# Fitting a minibinder to a Chromobacterium chaperone

One isoleucine stands out in this site on a type III secretion system chaperone from Chromobacterium. It lies in a strand, where its neighbors on both sides hydrogen-bond to a binder loop and its own side chain meets that loop's side chains. Nearby, the third helix of the 67-residue minibinder lies across the target's strands. All structures and binding effects described here are inferred by computation, not observed in experiments.

Target sequence: MQTQHLLEQFAAGIGIPGARFDHDGLCQLTIDGDFDVAIRQDSDDTLTLIGVVARDLPRDLSPAIQAELLADALNPLKRQAPGLGIEAQTRSLLLYWTLEVTRSSLPDFHDRFSLLIESMRDWRMRLSRHGDDQPQPSPHHNLA

Starting binder: RELASRYRIRLPPPLTREERELAAALAVSGATIAADDPAARRVSAYAYLLLVFGSDTPEVRRARRRQ

Computed backbone of the complex, before any changes:
Amino acid sequence: MQTQHLLEQFAAGIGIPGARFDHDGLCQLTIDGDFDVAIRQDSDDTLTLIGVVARDLPRDLSPAIQAELLADALNPLKRQAPGLGIEAQTRSLLLYWTLEVTRSSLPDFHDRFSLLIESMRDWRMRLSRHGDDQPQPSPHHNLA
Amino acid sequence: RELASRYRIRLPPPLTREERELAAALAVSGATIAADDPAARRVSAYAYLLLVFGSDTPEVRRARRRQ
């Protein structure tokens, strides 16, 4: 009930007043036509935000990107930041926040949602950069 | 209203009960369906969320019993 109320307040404030937890306790959102975010009602007092950064990650991720993933997984120990992990069955990179609604204000929820989206955007950019490593097609030469 | 000015946040159309049952079955089995139309895409996306969240809904429990 408290989680439902927070979601309703949030939805009204951002212009999507129809957002509700469905029969399964899920609220699915799309951001900029590009980012999938879901909110799960874990209980009357607890909800989890989850952002899907990427699906079907290659099994041969570079050691550098793997190291960055592990380093960023500790961000919540250092500051207000979402958790991060790879869901093994789908090979999906996920960002997530579980929060207790009784300890959160509506502005706090807005901040967490915004940080989630920006973190997702940052990770997509990092994944794209590592995936865009291409051999140089040939040495670059000035025309003589 | 900062979020609304910075991002376009949209709700997908809700699934029917039959579509949620199918999504639960897909989540449990790991099967995919051809997602050529918008309804099939929504079912597939929802099945994905059920799987990722590890959801233990009545629909998911029923689908597991049938496996």
């Amino acid at each position: 009930m408290q989680t439902q109320h927070l979601l309703e307040q949030f939805a009204a404030g951002i212009g999507i007043p129809g957002a509700r937890f469905d029969h399964d306790g899920l609220c699915q959102l799309t951001i900029d036509g590009d980012f999938d975010v879901a909110i799960r009602q874990d209980s009357d007092d607890t909800l989890t935000l989850i952002g899907v950064v990427a699906r079907d990650l290659p099994r041969d991720l570079s050691p550098a990107i793997q190291a960055e993933l592990l380093a960023d997984a500790l961000n919540p120990l250092k500051r207000q930041a979402p958790g991060l992990g790879i869901e093994a069955q789908t090979r999906s990179l996920l960002l997530y926040w579980t929060l207790e609604v009784t300890r959160s204000s509506l502005p706090d929820f807005h901040d967490r949602f915004s940080l989630l989206i920006e973190s997702m955007r940052d990770w997509r950019m990092r994944l794209s950069r590592h995936g865009d490593d291409q051999p140089q097609p040939s040495p670059h030469h000035n025309l003589a | 209203r900062e979020l609304a000015s910075r991002y376009r946040i949209r709700l997908p159309p809700p699934l029917t009960r039959e579509e949620r049952e199918l999504a639960a079955a897909l989540a449990v089995s790991g099967a995919t369906i051809a997602a050529d139309d918008p309804a099939a895409r929504r079912v597939s996306a929802y099945a994905y969320l059920l799987l990722v969240f590890g959801s233990d809904t009545p629909e998911v429990r029923r689908a597991r019993r049938r496996q």

Each trial alters the binder and is compared with the current lead, initially this starting design.

## Around the third helix and the strand-pairing loop

Trial 1 puts leucine in place of Ser55, and predicted affinity rises. In the loop after the third helix, serine has no stable partner, whereas leucine reaches target Leu26, as binder Leu49 now does too. Covering this nonpolar side chain probably explains the gain. The variant becomes the current lead.

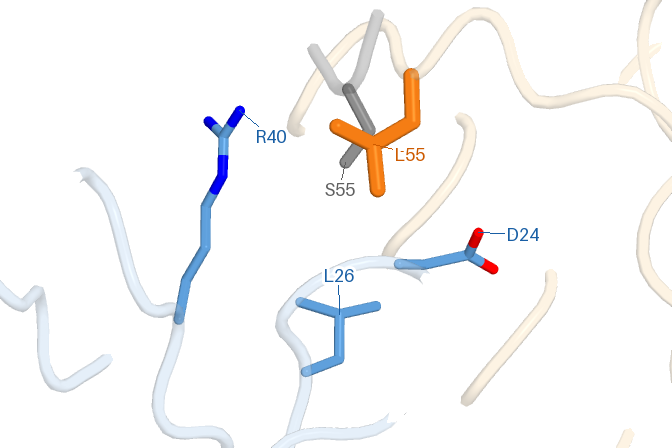
Leucine (orange) in place of Ser55 (gray), with target Asp24, Leu26 and Arg40 in blue. Here and below, any dashes link polar atoms that lie close in one sampled model; the discussion ignores those that don't recur across predictions.

Trial 2, glutamate in place of Tyr7, is disfavored by the calculation. From the strand-pairing loop, tyrosine rests against target Ile31, Ile117 and Arg121 and hydrogen-bonds to Glu118. Glutamate holds none of these contacts, plausibly because a carboxylate suits neither the isoleucines nor another acid. Tyrosine stays.

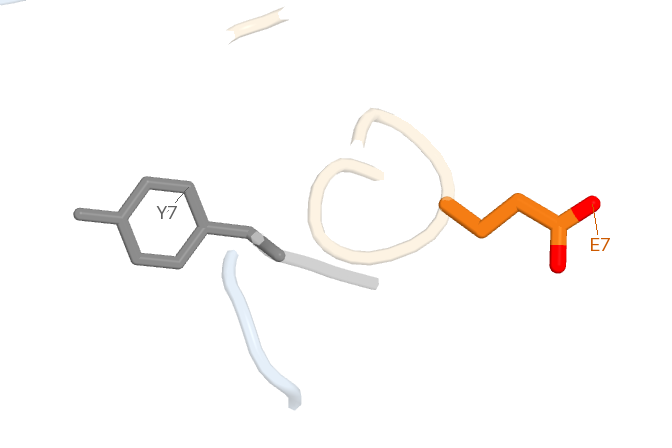
Glutamate in place of Tyr7, with the old binder overlaid on the new pose.

With lysine in place of Arg8, trial 3 leaves predicted affinity about level. Both residues hydrogen-bond to target Asp32 through their backbone, which may be why the side chain matters little. The current lead stands.

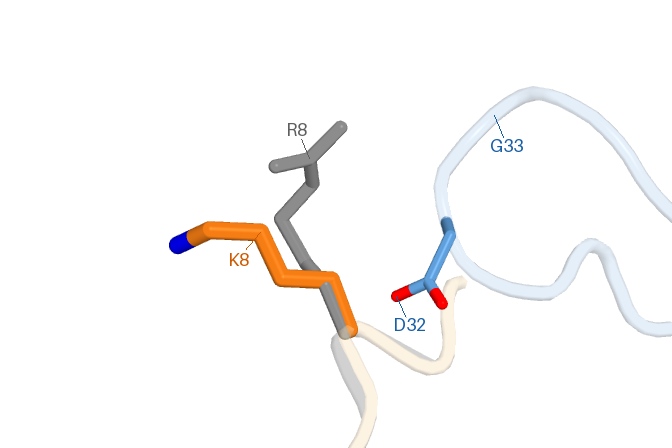
Lysine in place of Arg8, beside target Asp32 and Gly33.

Trial 4 tries threonine in place of Leu51, with a neutral predicted effect. Either side chain reaches from the third helix to target Gln89, a polar partner that apparently accepts both. Leucine is retained.

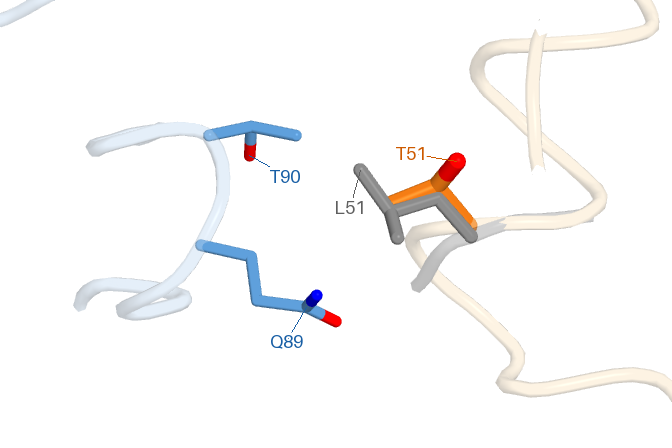
Threonine in place of Leu51, near target Gln89 and Thr90.

Arginine goes in place of Thr57 in trial 5, and predicted affinity falls. This loop threonine sits against target Asp24. Although arginine could in principle pair with that acid, it finds no lasting partner, and binder Tyr48 and Leu51 lose touch with target Leu94 and Gln89, respectively. Lost packing is a likely cause, and threonine stays.

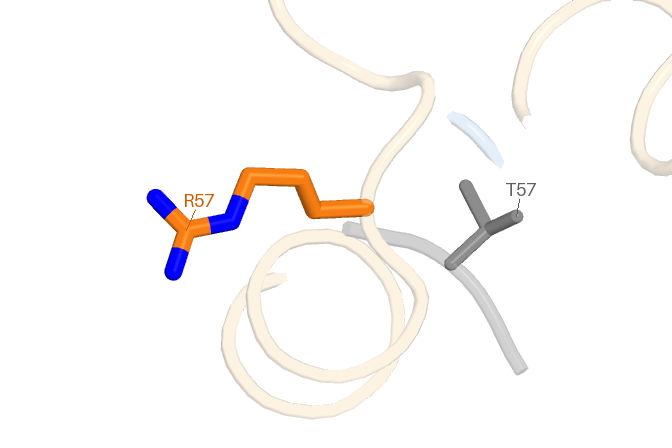
Arginine in place of Thr57, with the old binder superimposed on the new pose.

## Nonpolar contacts along the target's strands

For tyrosine in place of Phe53, in trial 6, the predicted effect is negative. Both rings extend from the third helix to target Leu26, Arg40 and Ile50, so the local contacts do not explain the result. The added hydroxyl may be costly to bury, and binder Tyr48 also parts from target Leu94. Phenylalanine is kept.

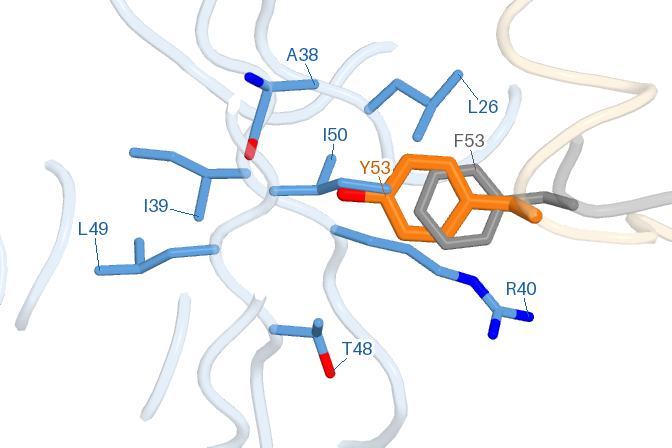
Tyrosine in place of Phe53, among target residues including Leu26, Arg40 and Ile50.

Trial 7 places isoleucine in place of binder Val52, and predicted affinity hardly moves. The larger side chain keeps valine's contact with target Leu94 and adds Glu87, while binder Leu51 slips away from target Gln89. These shifts may cancel, and the substitution is not adopted.

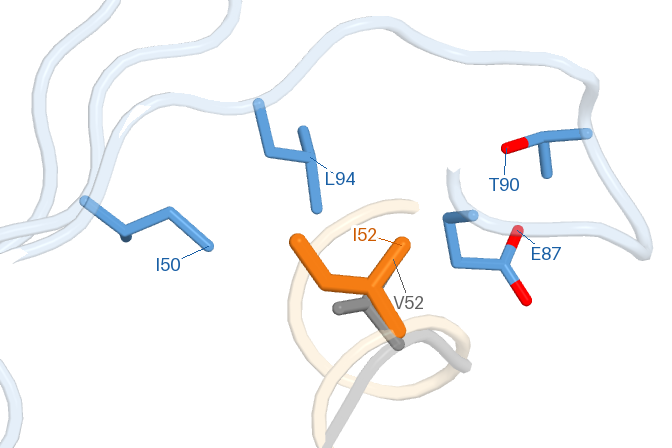
Isoleucine in place of binder Val52, with target Ile50, Glu87, Thr90 and Leu94.

Leucine in place of Ile9, trial 8, is disfavored by the calculation. This loop isoleucine nestles among target Ile14, Leu29 and Ile31, and leucine trades the Leu29 contact for Phe113. Since the two side chains are isomers, branching seems to matter here. Isoleucine remains.

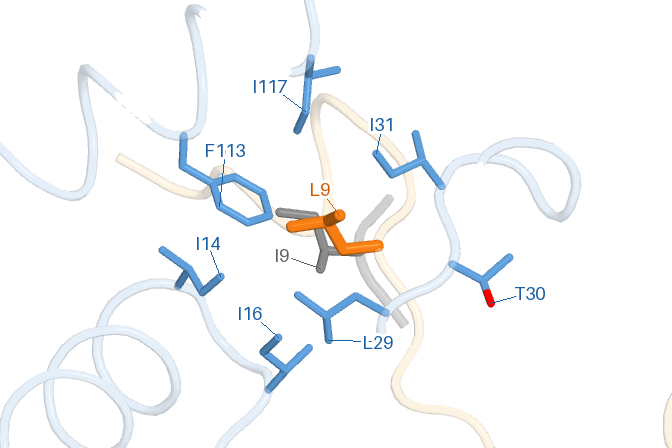
Leucine in place of Ile9, among target residues including Ile14, Leu29, Ile31 and Phe113.

Trial 9 tests aspartate in place of Tyr7, and the predicted effect is negative. Aspartate still touches target Ile31 and forms a salt bridge with Arg121, but it gives up Ile117 and the Glu118 hydrogen bond and brings its charge near Asp32. The new ion pair apparently cannot repay those costs, so the current lead is unchanged.

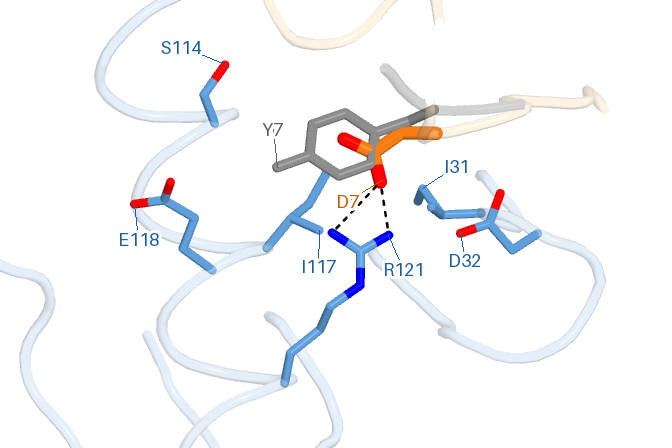
Aspartate in place of Tyr7, with target residues including Ile31, Asp32, Glu118 and Arg121.

With isoleucine in place of Tyr48 in trial 10, predicted affinity rises sharply. On the third helix, tyrosine contacts target Val52, Arg55, Thr90, Ser92 and Leu94. Isoleucine keeps all but Val52, though it cannot make tyrosine's hydrogen bond to Ser92. Elsewhere, binder Tyr7, Ile9 and Arg41 gain packing against target Ser114, Phe113 and Asp34, respectively. A compact side chain may let the binder settle better, although the contacts alone do not explain so large a gain. This variant is now the current lead.

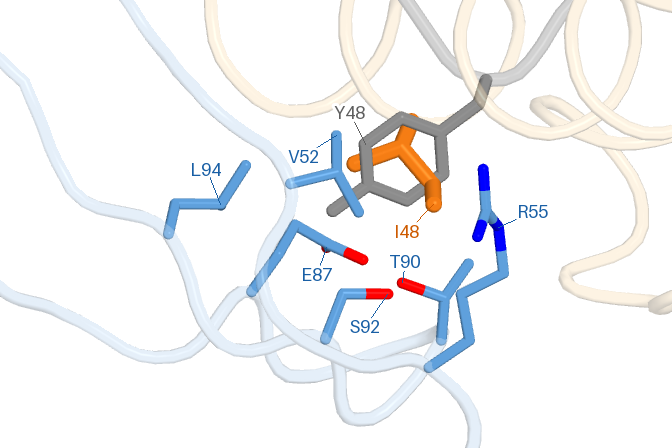
Isoleucine in place of Tyr48, facing target Val52, Arg55, Glu87, Thr90, Ser92 and Leu94.

Trial 11 combines serine in place of Tyr46 with leucine in place of Ile48, and predicted affinity falls. Tyr46, also on the third helix, hydrogen-bonds to target Asp22 and Asp24 and lies against Leu26 and Gln28, whereas serine only grazes Gln28. Leucine keeps target Ser92 and Leu94 but exchanges Arg55 and Thr90 for Val52 and Glu87. Either substitution could be responsible, and neither is kept.

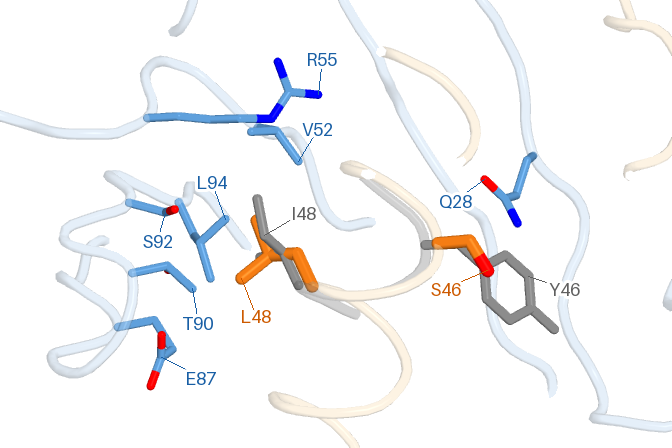
Serine in place of Tyr46 and leucine in place of Ile48, with target residues including Gln28, Val52, Ser92 and Leu94.

## The binder's amino-terminal segment and the target's Gln89 loop

Lysine in place of Arg10 has essentially no predicted effect in trial 12. The loop's main-chain hydrogen bond to target Thr30 survives, suggesting that the backbone does the work here, as at position 8. Arginine stays.

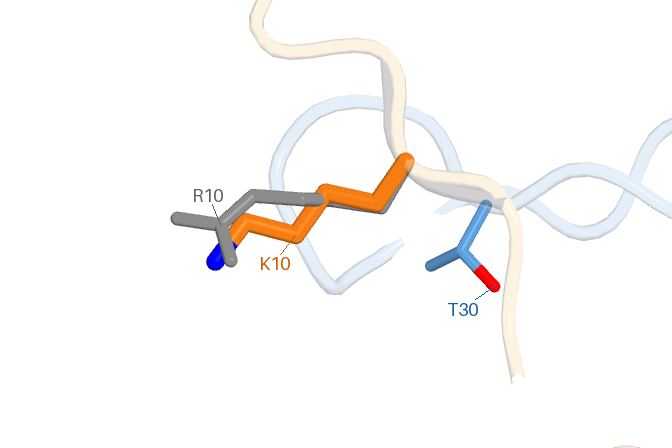
Lysine in place of Arg10, beside target Thr30.

Trial 13, phenylalanine in place of Ala4, is neither favored nor disfavored by the calculation. Alanine in the first helix already touches target Ile14, and the ring adds only Gly13, apparently too little to matter. The current lead stands.

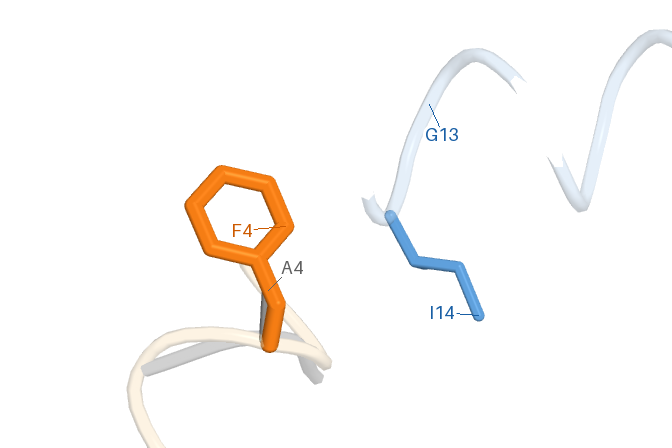
Phenylalanine in place of Ala4, near target Gly13 and Ile14.

Trial 14 pairs serine in place of Arg1 with leucine in place of Ala47, and the predicted effect is positive. At the chain's tip, arginine merely brushes target His110, and serine makes similarly faint contact with Gly13, Ile14 and His110. On the third helix, leucine reaches target Thr90 where alanine has no regular partner. The backbones of binder Leu26 and Ala31 also gain hydrogen bonds to target Gln89, while some others are lost, including that from binder Tyr46 to target Asp22. A closer fit around the Gln89 loop may help, but neither substitution is tested alone. Both enter the current lead.

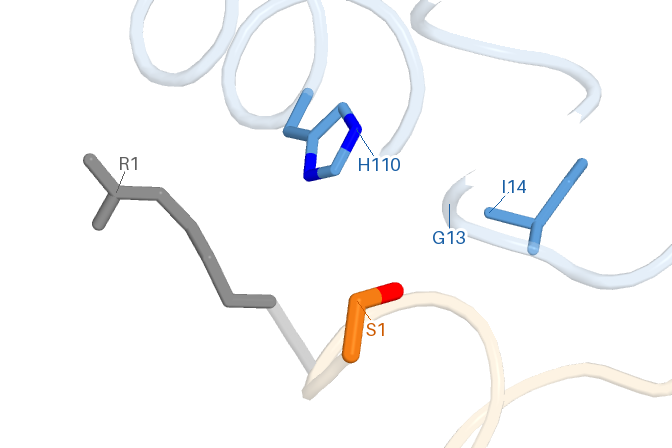
Serine in place of Arg1, near target Gly13, Ile14 and His110, with the old binder overlaid on the new pose.

In trial 15, glutamine in place of Tyr7 and proline in place of Leu55 are together disfavored by the calculation. Glutamine retains target Ile31 and Ile117 but loses Ser114 and hydrogen-bonds to Arg121 instead of Glu118. Proline forfeits leucine's contact with target Leu26. The cost cannot be divided between them, and both are dropped.

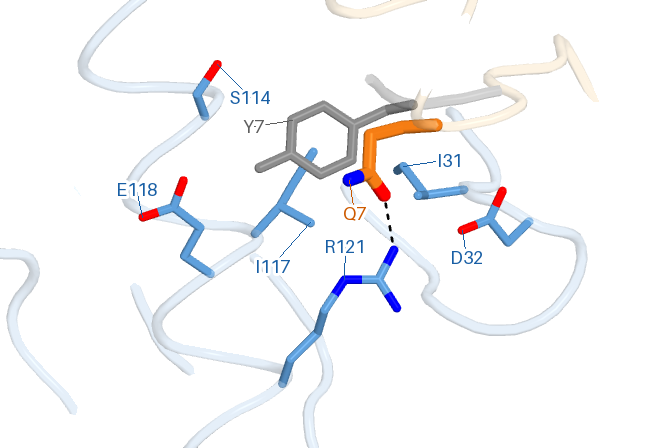
Glutamine in place of Tyr7, with target residues including Ile31, Ile117, Glu118 and Arg121.

Serine in place of Ala31 leaves predicted affinity about the same in trial 16. This loop position hydrogen-bonds to target Gln89 through its backbone either way, so the hydroxyl seems to add little. Alanine is retained.

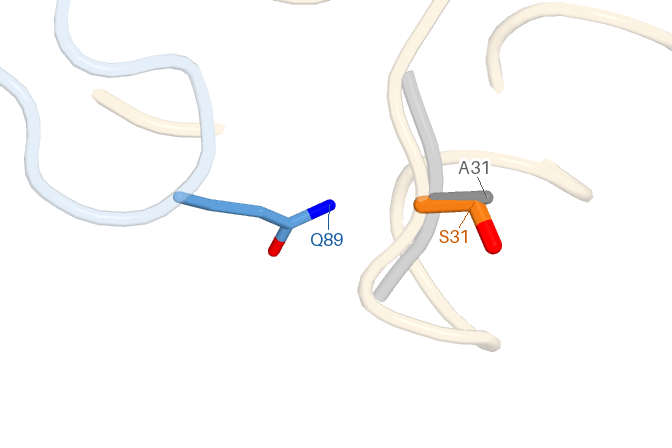
Serine in place of Ala31, beside target Gln89.

## The interface as a whole

The best design is the lead from trial 14, with serine in place of Arg1, leucine in place of Ala47, isoleucine in place of Tyr48 and leucine in place of Ser55. The calculation strongly favors it over the start and models its interface with confidence.

Final binder: SELASRYRIRLPPPLTREERELAAALAVSGATIAADDPAARRVSAYLILLLVFGLDTPEVRRARRRQ

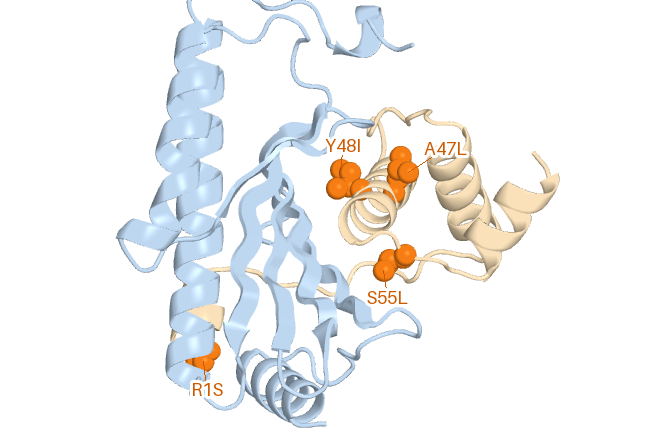
The final complex, with the target pale blue, the binder pale orange and the side chains that differ from the start as orange spheres.

The predictions favor a binder that covers two patches. In the first, binder Leu3, Tyr7 and Ile9 cover a nonpolar surface including target Ile14, Ile31, Phe113 and Ile117. Position 7 does best with tyrosine, which combines a ring with a hydrogen bond to target Glu118, and position 9 prefers isoleucine to leucine. Binder positions 8 and 10 pair through their backbones and accept arginine or lysine.

In the second patch, the predictions favor nonpolar side chains on and just beyond the binder's third helix: isoleucine at 48 above all, phenylalanine at 53 and leucine at 55. Tyr46 and Leu47 are reasonable to keep, though their support comes from paired substitutions. Extra bulk at binder positions 4 and 52 brings no predicted gain, and the calculations argue against an acid at 7, a ring hydroxyl at 53 and arginine at 57.